The target is nucleoside-diphosphate kinase from Actinomycetes.

Target sequence: MDNTLILMKPDVYERGLQAEILEAIRQLPLTLEEHFQVRFTPEGIFELWPRIYGWRWTNSLMEDFPHHPLDAYVLTGDGAVPTVIEFKDALREQRSQVNSYRNMLHSPDDQAAFDREYRYLDSIRVA

Starting nanobody, numbered sequentially rather than by an antibody scheme: QVQLVESGGGLVQAGGSLRLSCAASGFTFSKVVMAWYRQAPGKEREWVAAIDSSGGSTRYADSVKGRFTISRDNAKNTVYLQMNSLKPEDTAVYYCNVLGGLLSPSGEPYWGQGTQVTVSA

The two are predicted to dock like this:
């Protein structure tokens, strides 16, 4: 039994994909445990991606993520982490991601990343 | 290029069984969650079942749970739907796809022709 999460990135909302992606999330062979919204500060992106200082897209992330609340979903099940990674990768391929940061969904790479990221996202809940 | 070819449909009396197959090509089949969908006359296409990339975990719509079984053979790039205890309300065209494939925003959707299942009373 593993835990993972999905965070919808700002480009999902710009493209109007929220409802369609949520329906697909609900159809994953996993249990949807939580749904909540978070509001980033510009500096908060480093809690998810601490090593992106100086990356070409960092300023875009700092501008885009705080613009409005973003949806987070917590899922559980056997193989939850790799299943969500595979879902995220397939979505990016079939829906053509805009670039390497505007690529629809974030999910943790492993359980340690989940623990760290969930703790942070939980601390910035707005609804 | 992506291809999805569904087969195995037919006419069956209520209580009967059918086994559907979907041959897939043009993508890395072993790295995706696969799903079955169906569309009854006059209705929107609806999700039926999903199976993870290894075949270890499955999920079913409530209307088919306990009657239908999704499975896959990654060596053959094929996903299956075993349908037992069929009811007239299962009458529909059945389609397979990658879970999330309905979310293609910029190209033509990747759907096969489907396979017709008709369940008579």
């Amino acid at each position: 039994m593993d835990n993972t999460l999905i965070l919808m990135k700002p480009d999902v909302y710009e493209r109007g994909l929220q409802a369609e992606i949520l329906e697909a999330i609900r159809q994953l062979p996993l249990t949807l445990e939580e749904h909540f919204q978070v509001r980033f500060t510009p500096e908060g992106i480093f809690e998810l991606w601490p090593r992106i200082y100086g990356w070409r897209w960092t300023n875009s992330l700092m501008e885009d993520f705080p613009h409005h609340p973003l949806d987070a979903y917590v899922l559980t099940g056997d193989g939850a982490v790799p299943t969500v990674i595979e879902f995220k990768d397939a979505l990016r391929e079939q829906r053509s991601q805009v670039n390497s940061y505007r690529n629809m969904l974030h999910s943790p790479d492993d359980q340690a990343a989940f623990d760290r990221e969930y703790r942070y996202l939980d601390s910035i809940r707005v609804a | 290029q992506v291809q999805l070819v569904e087969s195995g449909g037919g006419l069956v009396q209520a209580g009967g069984s059918l086994r559907l197959s979907c041959a897939a090509s043009g993508f890395t089949f072993s790295k995706v969650v696969m799903a079955w969908y169906r569309q009854a006359p006059g209705k929107e296409r609806e999700w039926v079942a999903a199976i993870d990339s290894s075949g270890g975990s499955t999920r079913y719509a409530d209307s088919v749970k306990g009657r239908f079984t999704i499975s896959r053979d990654n060596a053959k790039n094929t996903v299956y739907l075993q349908m037992n205890s069929l009811k007239p309300e299962d009458t529909a065209v059945y389609y397979c796809n990658v879970l999330g494939g309905l979310l293609s925003p910029s190209g033509e959707p990747y759907w096969g022709q489907g396979t017709q299942v008709t369940v008579s009373a």

All structures and outcomes here are computed predictions, and none has been confirmed by experiment.

The first step is Ser104Leu, in the binder's CDR3, where the serine hydrogen bonds to the backbone of target Gln94. Introducing Ser104Leu is predicted to lower binding sharply. The variant has no reliable placement on the target, perhaps because a leucine side chain cannot replace the hydroxyl's bond. The starting design remains the current lead.

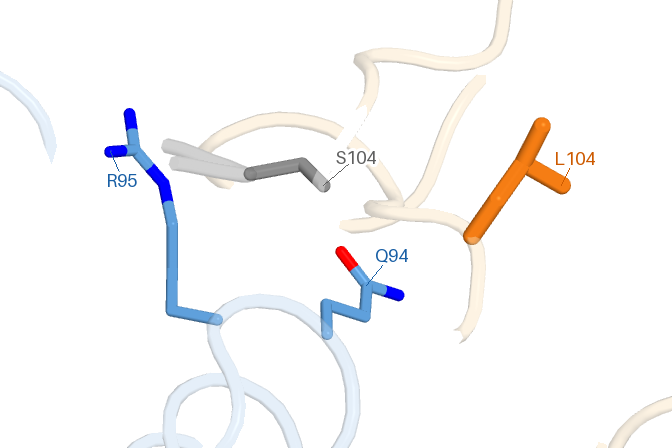
Ser104Leu laid onto the earlier pose, with the old side chain in gray, the new one in orange, and target Gln94 and Arg95 in blue. Only one of the repeated predictions is pictured each time, with dashes for its possible hydrogen bonds; the discussion ignores those that don't recur across predictions.

Val98Asn changes a CDR3 valine that only grazes target Ala90. The edit is likely a major setback, and the modelled complex becomes uncertain. So faint a contact hardly explains the loss, although the valine may support the base of the loop in a way that polar asparagine cannot.

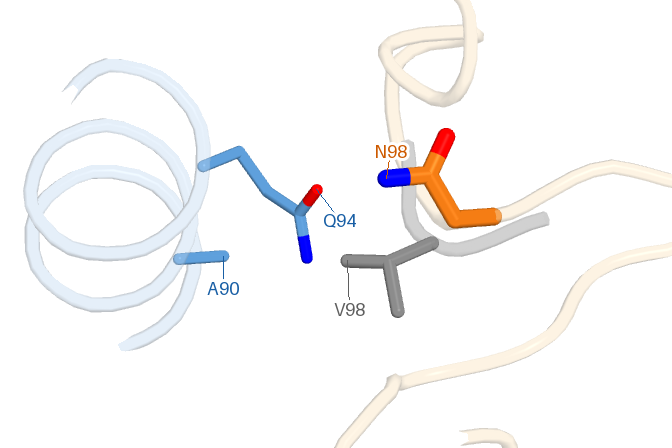
Val98Asn, shown with target Ala90 and Gln94.

Leu103Glu puts a negative charge on a CDR3 position that has no consistent contact with the target. My guess from the prediction is that Leu103Glu weakens binding greatly. No dependable binding arrangement emerges, and with no leucine contact to lose, the cause remains open.

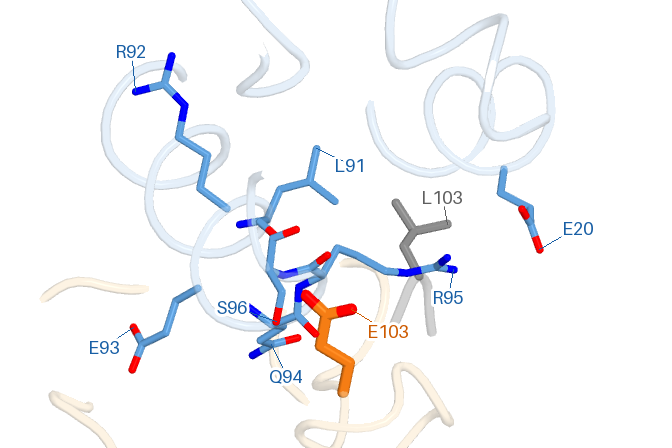
Leu103Glu laid onto the earlier pose, near target Glu20 and the stretch from Leu91 to Ser96.

Pro105Trp replaces a CDR3 proline that brushes target Gln94. Introducing Pro105Trp is expected to lower binding substantially. The tryptophan finds no lasting partner on the target. Proline restricts the backbone, so the edit may give up a useful loop shape for bulk that contributes nothing.

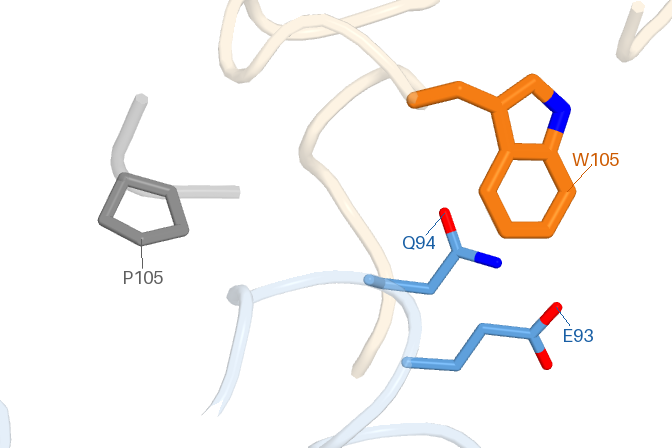
Pro105Trp near target Glu93 and Gln94, with the old binder laid onto the new pose.

Ala50Ser adds a hydroxyl in CDR2, where the alanine lightly touches target Gln27 and Pro29. The edit is likely an improvement. The serine hydrogen bonds to the backbone of target Gln27, where a helix gives way to a loop. Helix ends often leave backbone groups available for bonding, and serine probably reaches one while adding little volume. This variant becomes the current lead.

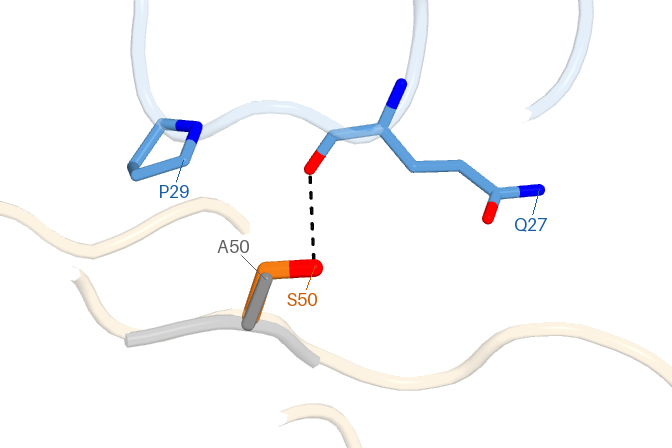
Ala50Ser, shown with target Gln27 and Pro29.

Gly101Leu adds a side chain to a CDR3 glycine whose backbone hydrogen bonds to target Gln94. My guess, on the computed evidence, is that Gly101Leu strengthens binding. The backbone at this position now bonds to target Arg95 instead. Since the contact runs through the main chain, leucine may help by narrowing the shapes the loop can adopt. The current lead now carries Ala50Ser+Gly101Leu.

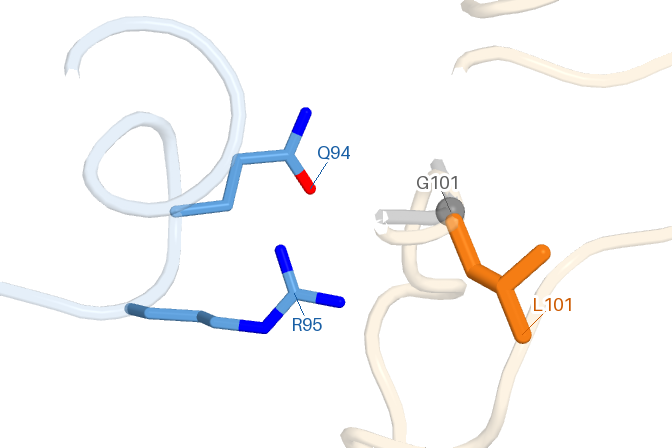
Gly101Leu, shown with target Gln94 and Arg95.

Ile51Val shortens a CDR2 residue in marginal contact with target Pro29. Introducing Ile51Val is predicted to leave binding essentially intact. Valine keeps the same faint contact, and as another beta-branched hydrophobic residue it probably fills the same structural role. The edit is not carried forward.

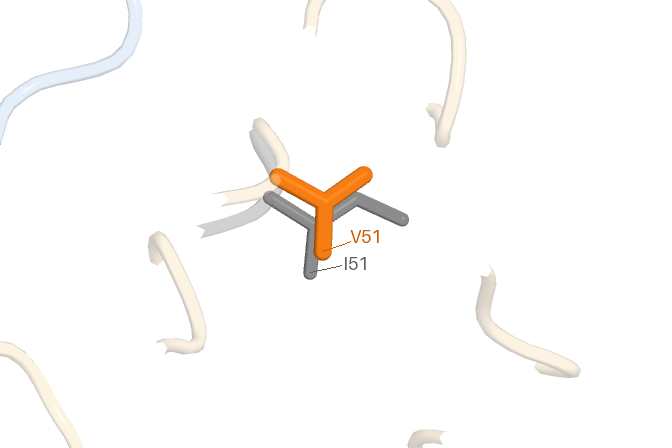
Ile51Val, with no target residue close enough to be drawn.

Ser50Asp changes the CDR2 serine that bonds to the backbone of target Gln27. The edit is likely a severe setback, and the binder can no longer be placed with confidence. Serine can donate a hydrogen bond to a backbone carbonyl, whereas charged aspartate cannot and is costly to bury. That would explain why alanine is workable here, serine better and aspartate poor.

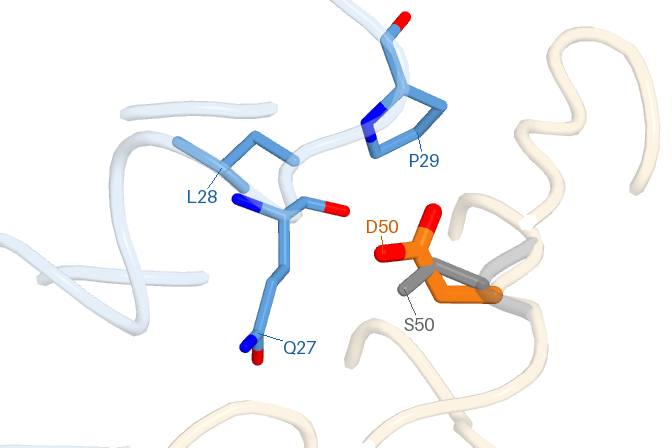
Ser50Asp laid onto the earlier pose, beside target Gln27, Leu28 and Pro29.

Gly100Trp places the largest side chain on a CDR3 glycine whose backbone bonds to target Arg95. My guess from the modelling is that Gly100Trp weakens binding considerably. Yet the tryptophan lies against target Glu20, Ile21, Ala24, Phe87, Leu91, Gln94 and Arg95, and binder Ser57 gains a hydrogen bond to the backbone of target Asp78. These gains do not explain the result. The glycine's lost backbone bond, or a loop shape it permits, may matter more than the added surface.

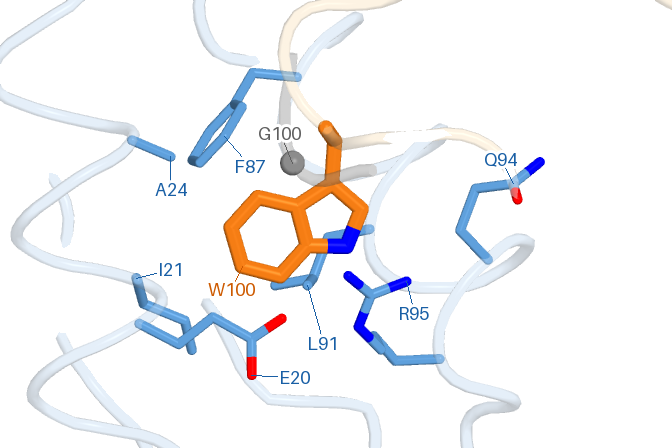
Gly100Trp among target Glu20, Ile21, Ala24, Phe87, Leu91, Gln94 and Arg95.

Leu103Met alters a CDR3 leucine that, in the current lead, rests against target Arg95. Introducing Leu103Met is expected to leave binding about where it is. Methionine lies against target Gln94 and Arg95, and its backbone hydrogen bonds to that glutamine. The cost of ordering a more flexible side chain may offset these contacts. The current lead keeps its leucine.

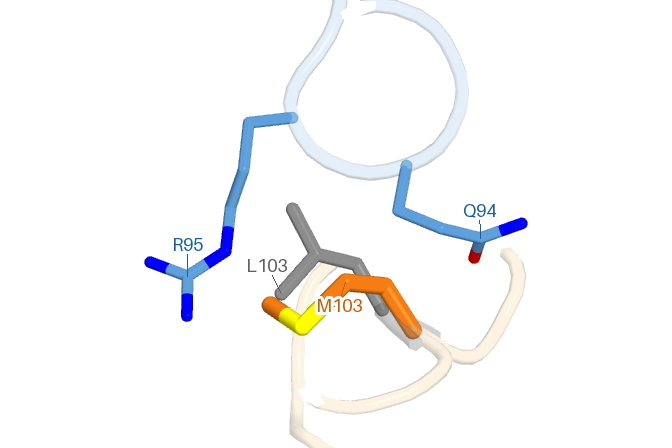
Leu103Met, shown with target Gln94 and Arg95.

Ser53Ile replaces the CDR2 serine that hydrogen bonds to Glu86, on a target helix. The edit is likely a large setback, with no convincing model of the bound state. A hydroxyl is a natural partner for a carboxylate, and isoleucine presumably removes that pairing while pushing nonpolar bulk toward the charge.

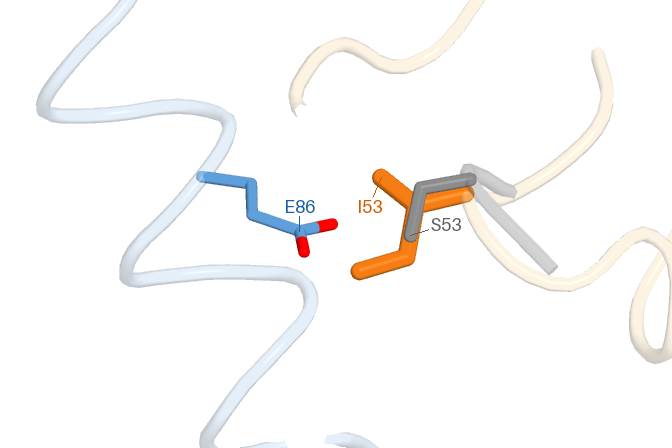
Ser53Ile laid onto the earlier pose, beside target Glu86.

Arg59Tyr changes a CDR2 arginine that bonds to the backbone of target Arg26 and Leu30 and lies along the intervening Gln27, Leu28 and Pro29. My guess is that Arg59Tyr weakens binding, and the predicted drop is steep. The binder's position becomes uncertain. Arginine is long, flexible and rich in hydrogen bond donors, and a rigid ring with a single hydroxyl probably cannot bridge the same stretch of backbone.

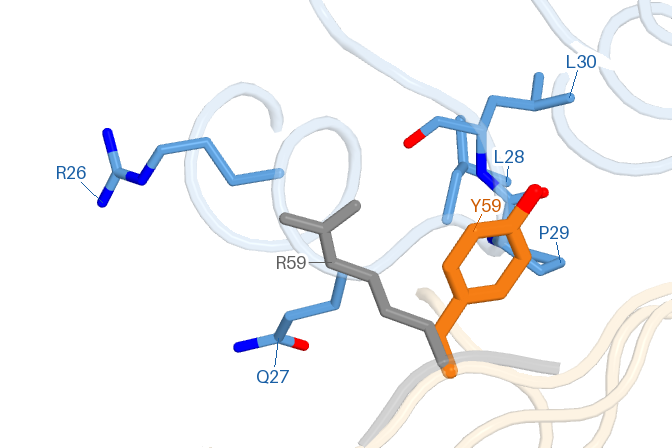
Arg59Tyr laid onto the earlier pose, along target Arg26 through Leu30.

Leu103Asp puts a short acidic side chain in place of the CDR3 leucine that leans on target Arg95. Introducing Leu103Asp is predicted to leave binding roughly intact. The aspartate's backbone bonds to target Arg95, while binder Gly100 loses its bond to that residue and binder Leu101 settles against target Glu20, Ile21 and Leu91. The loop seems to trade one set of contacts for a comparable one, and the edit is not kept. Glutamate's much poorer showing here comes from a binder without Ala50Ser+Gly101Leu, so either that background or side chain length could account for the difference.

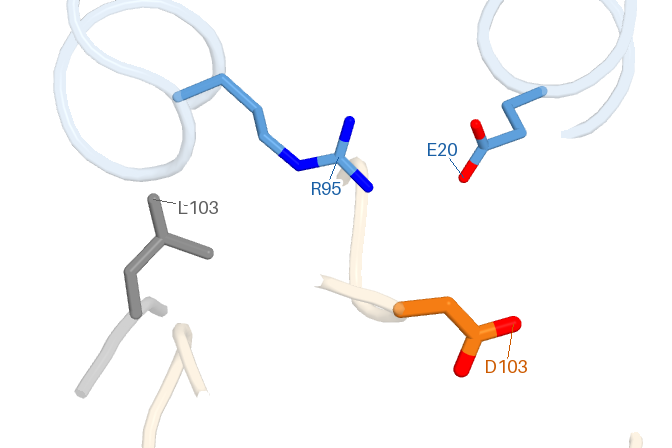
Leu103Asp near target Glu20 and Arg95, with the old binder laid onto the new pose.

Leu99Phe enlarges a CDR3 leucine that sits against target Gln27 and Leu28. The edit is likely a serious setback, and it yields no trustworthy arrangement of the complex. Both residues are hydrophobic, which suggests a problem of shape: a broad, flat ring may not fit where leucine does.

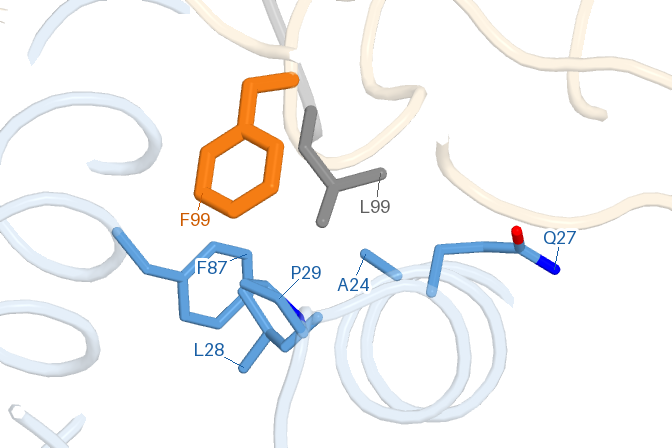
Leu99Phe, shown with target Ala24, Gln27, Leu28, Pro29 and Phe87.

Lys31Asn moves to CDR1, where the lysine only just reaches target Glu86. My guess, going by the computed result, is that Lys31Asn weakens binding markedly. The variant lacks a well-defined position on the target. Opposite charges attract without close packing, so the lysine may contribute more than its slight contact suggests.

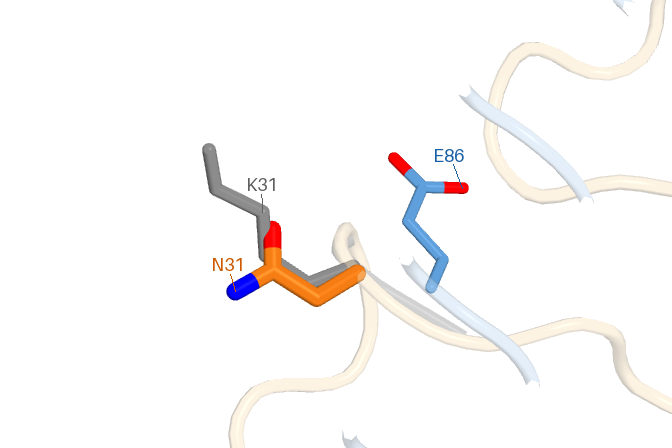
Lys31Asn laid onto the earlier pose, near target Glu86.

Ile51Phe puts an aromatic ring at the CDR2 position that skims target Pro29. Introducing Ile51Phe is expected to lower binding by a wide margin, and the modelled placement is unreliable. This side chain commonly points into a nanobody's own core. With the smaller valine tolerated, a plausible reading is that phenylalanine overfills the space and distorts CDR2.

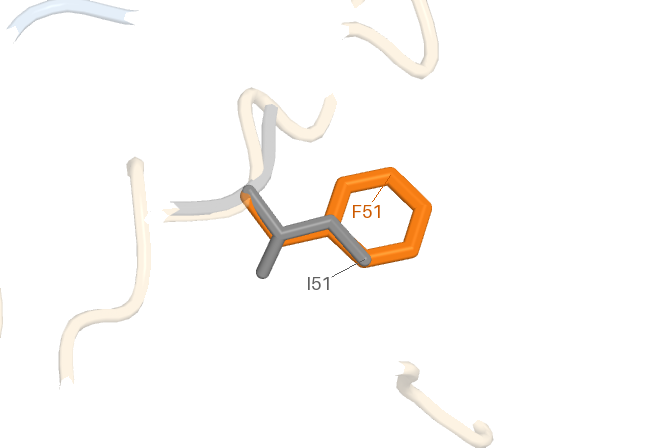
Ile51Phe laid onto the earlier pose, with no target residue near enough to show.

Lys31His makes another change to the CDR1 lysine at the edge of target Glu86. The edit is likely a major setback, again without a credible bound arrangement. Histidine, like asparagine, is shorter than lysine and mostly uncharged at neutral pH. Both results fit a need for reach or positive charge, though neither proves it.

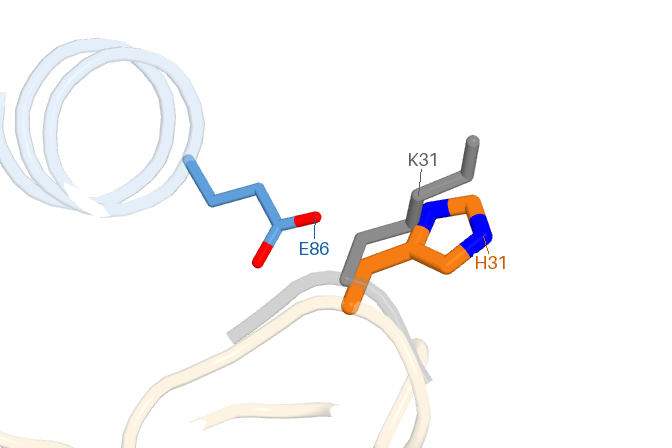
Lys31His, shown with target Glu86.

The best design overall is Ala50Ser+Gly101Leu. It is predicted to bind far better than the starting nanobody, and its interface is modelled with confidence.

Final sequence: QVQLVESGGGLVQAGGSLRLSCAASGFTFSKVVMAWYRQAPGKEREWVASIDSSGGSTRYADSVKGRFTISRDNAKNTVYLQMNSLKPEDTAVYYCNVLGLLLSPSGEPYWGQGTQVTVSA

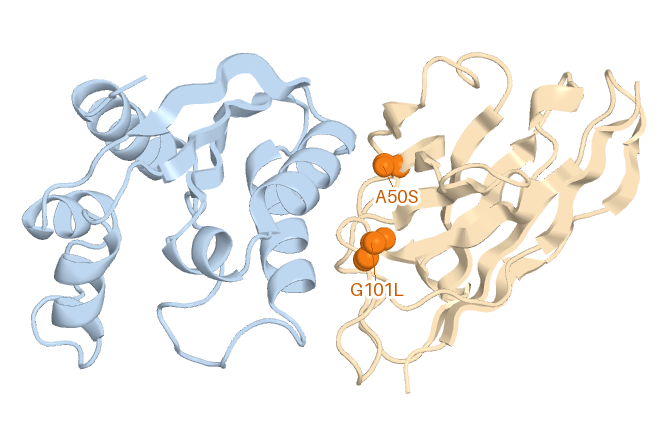
The whole final complex, with the target in pale blue, the binder in pale orange, and the changed side chains, Ser50 and Leu101, as orange spheres.

The predictions favor a binder that grips the target's helix end and loop from Arg26 to Leu30. On the binder, this calls for a long hydrogen bond donor at Arg59, a small neutral hydroxyl at Ser50 and a moderately sized aliphatic side chain at Leu99. Binder Val33 and Trp47 add packing against target Pro29 and Gln27 respectively, although no step tests them. Facing target Glu86, the preferred residues are a small polar Ser53 and, possibly for its charge, Lys31.

At target Arg95, the predictions favor a CDR3 that makes its hydrogen bonds through the backbone, with glycine at position 100 and leucine at 101. Binder Leu103 adds packing there, though methionine or aspartate does about as well in the improved design. Binder Val98, Ser104 and Pro105 are best kept, judging from one edit each in the starting design.

The changes to avoid are aromatic replacements at binder positions 51, 59, 99, 100 and 105, an acid at 50, and nonpolar replacements for the serines at 53 and 104, with glutamate at 103 also suspect. In these models, the target rewards well-placed hydrogen bonds and side chains that fit the available space more than it rewards extra contact area.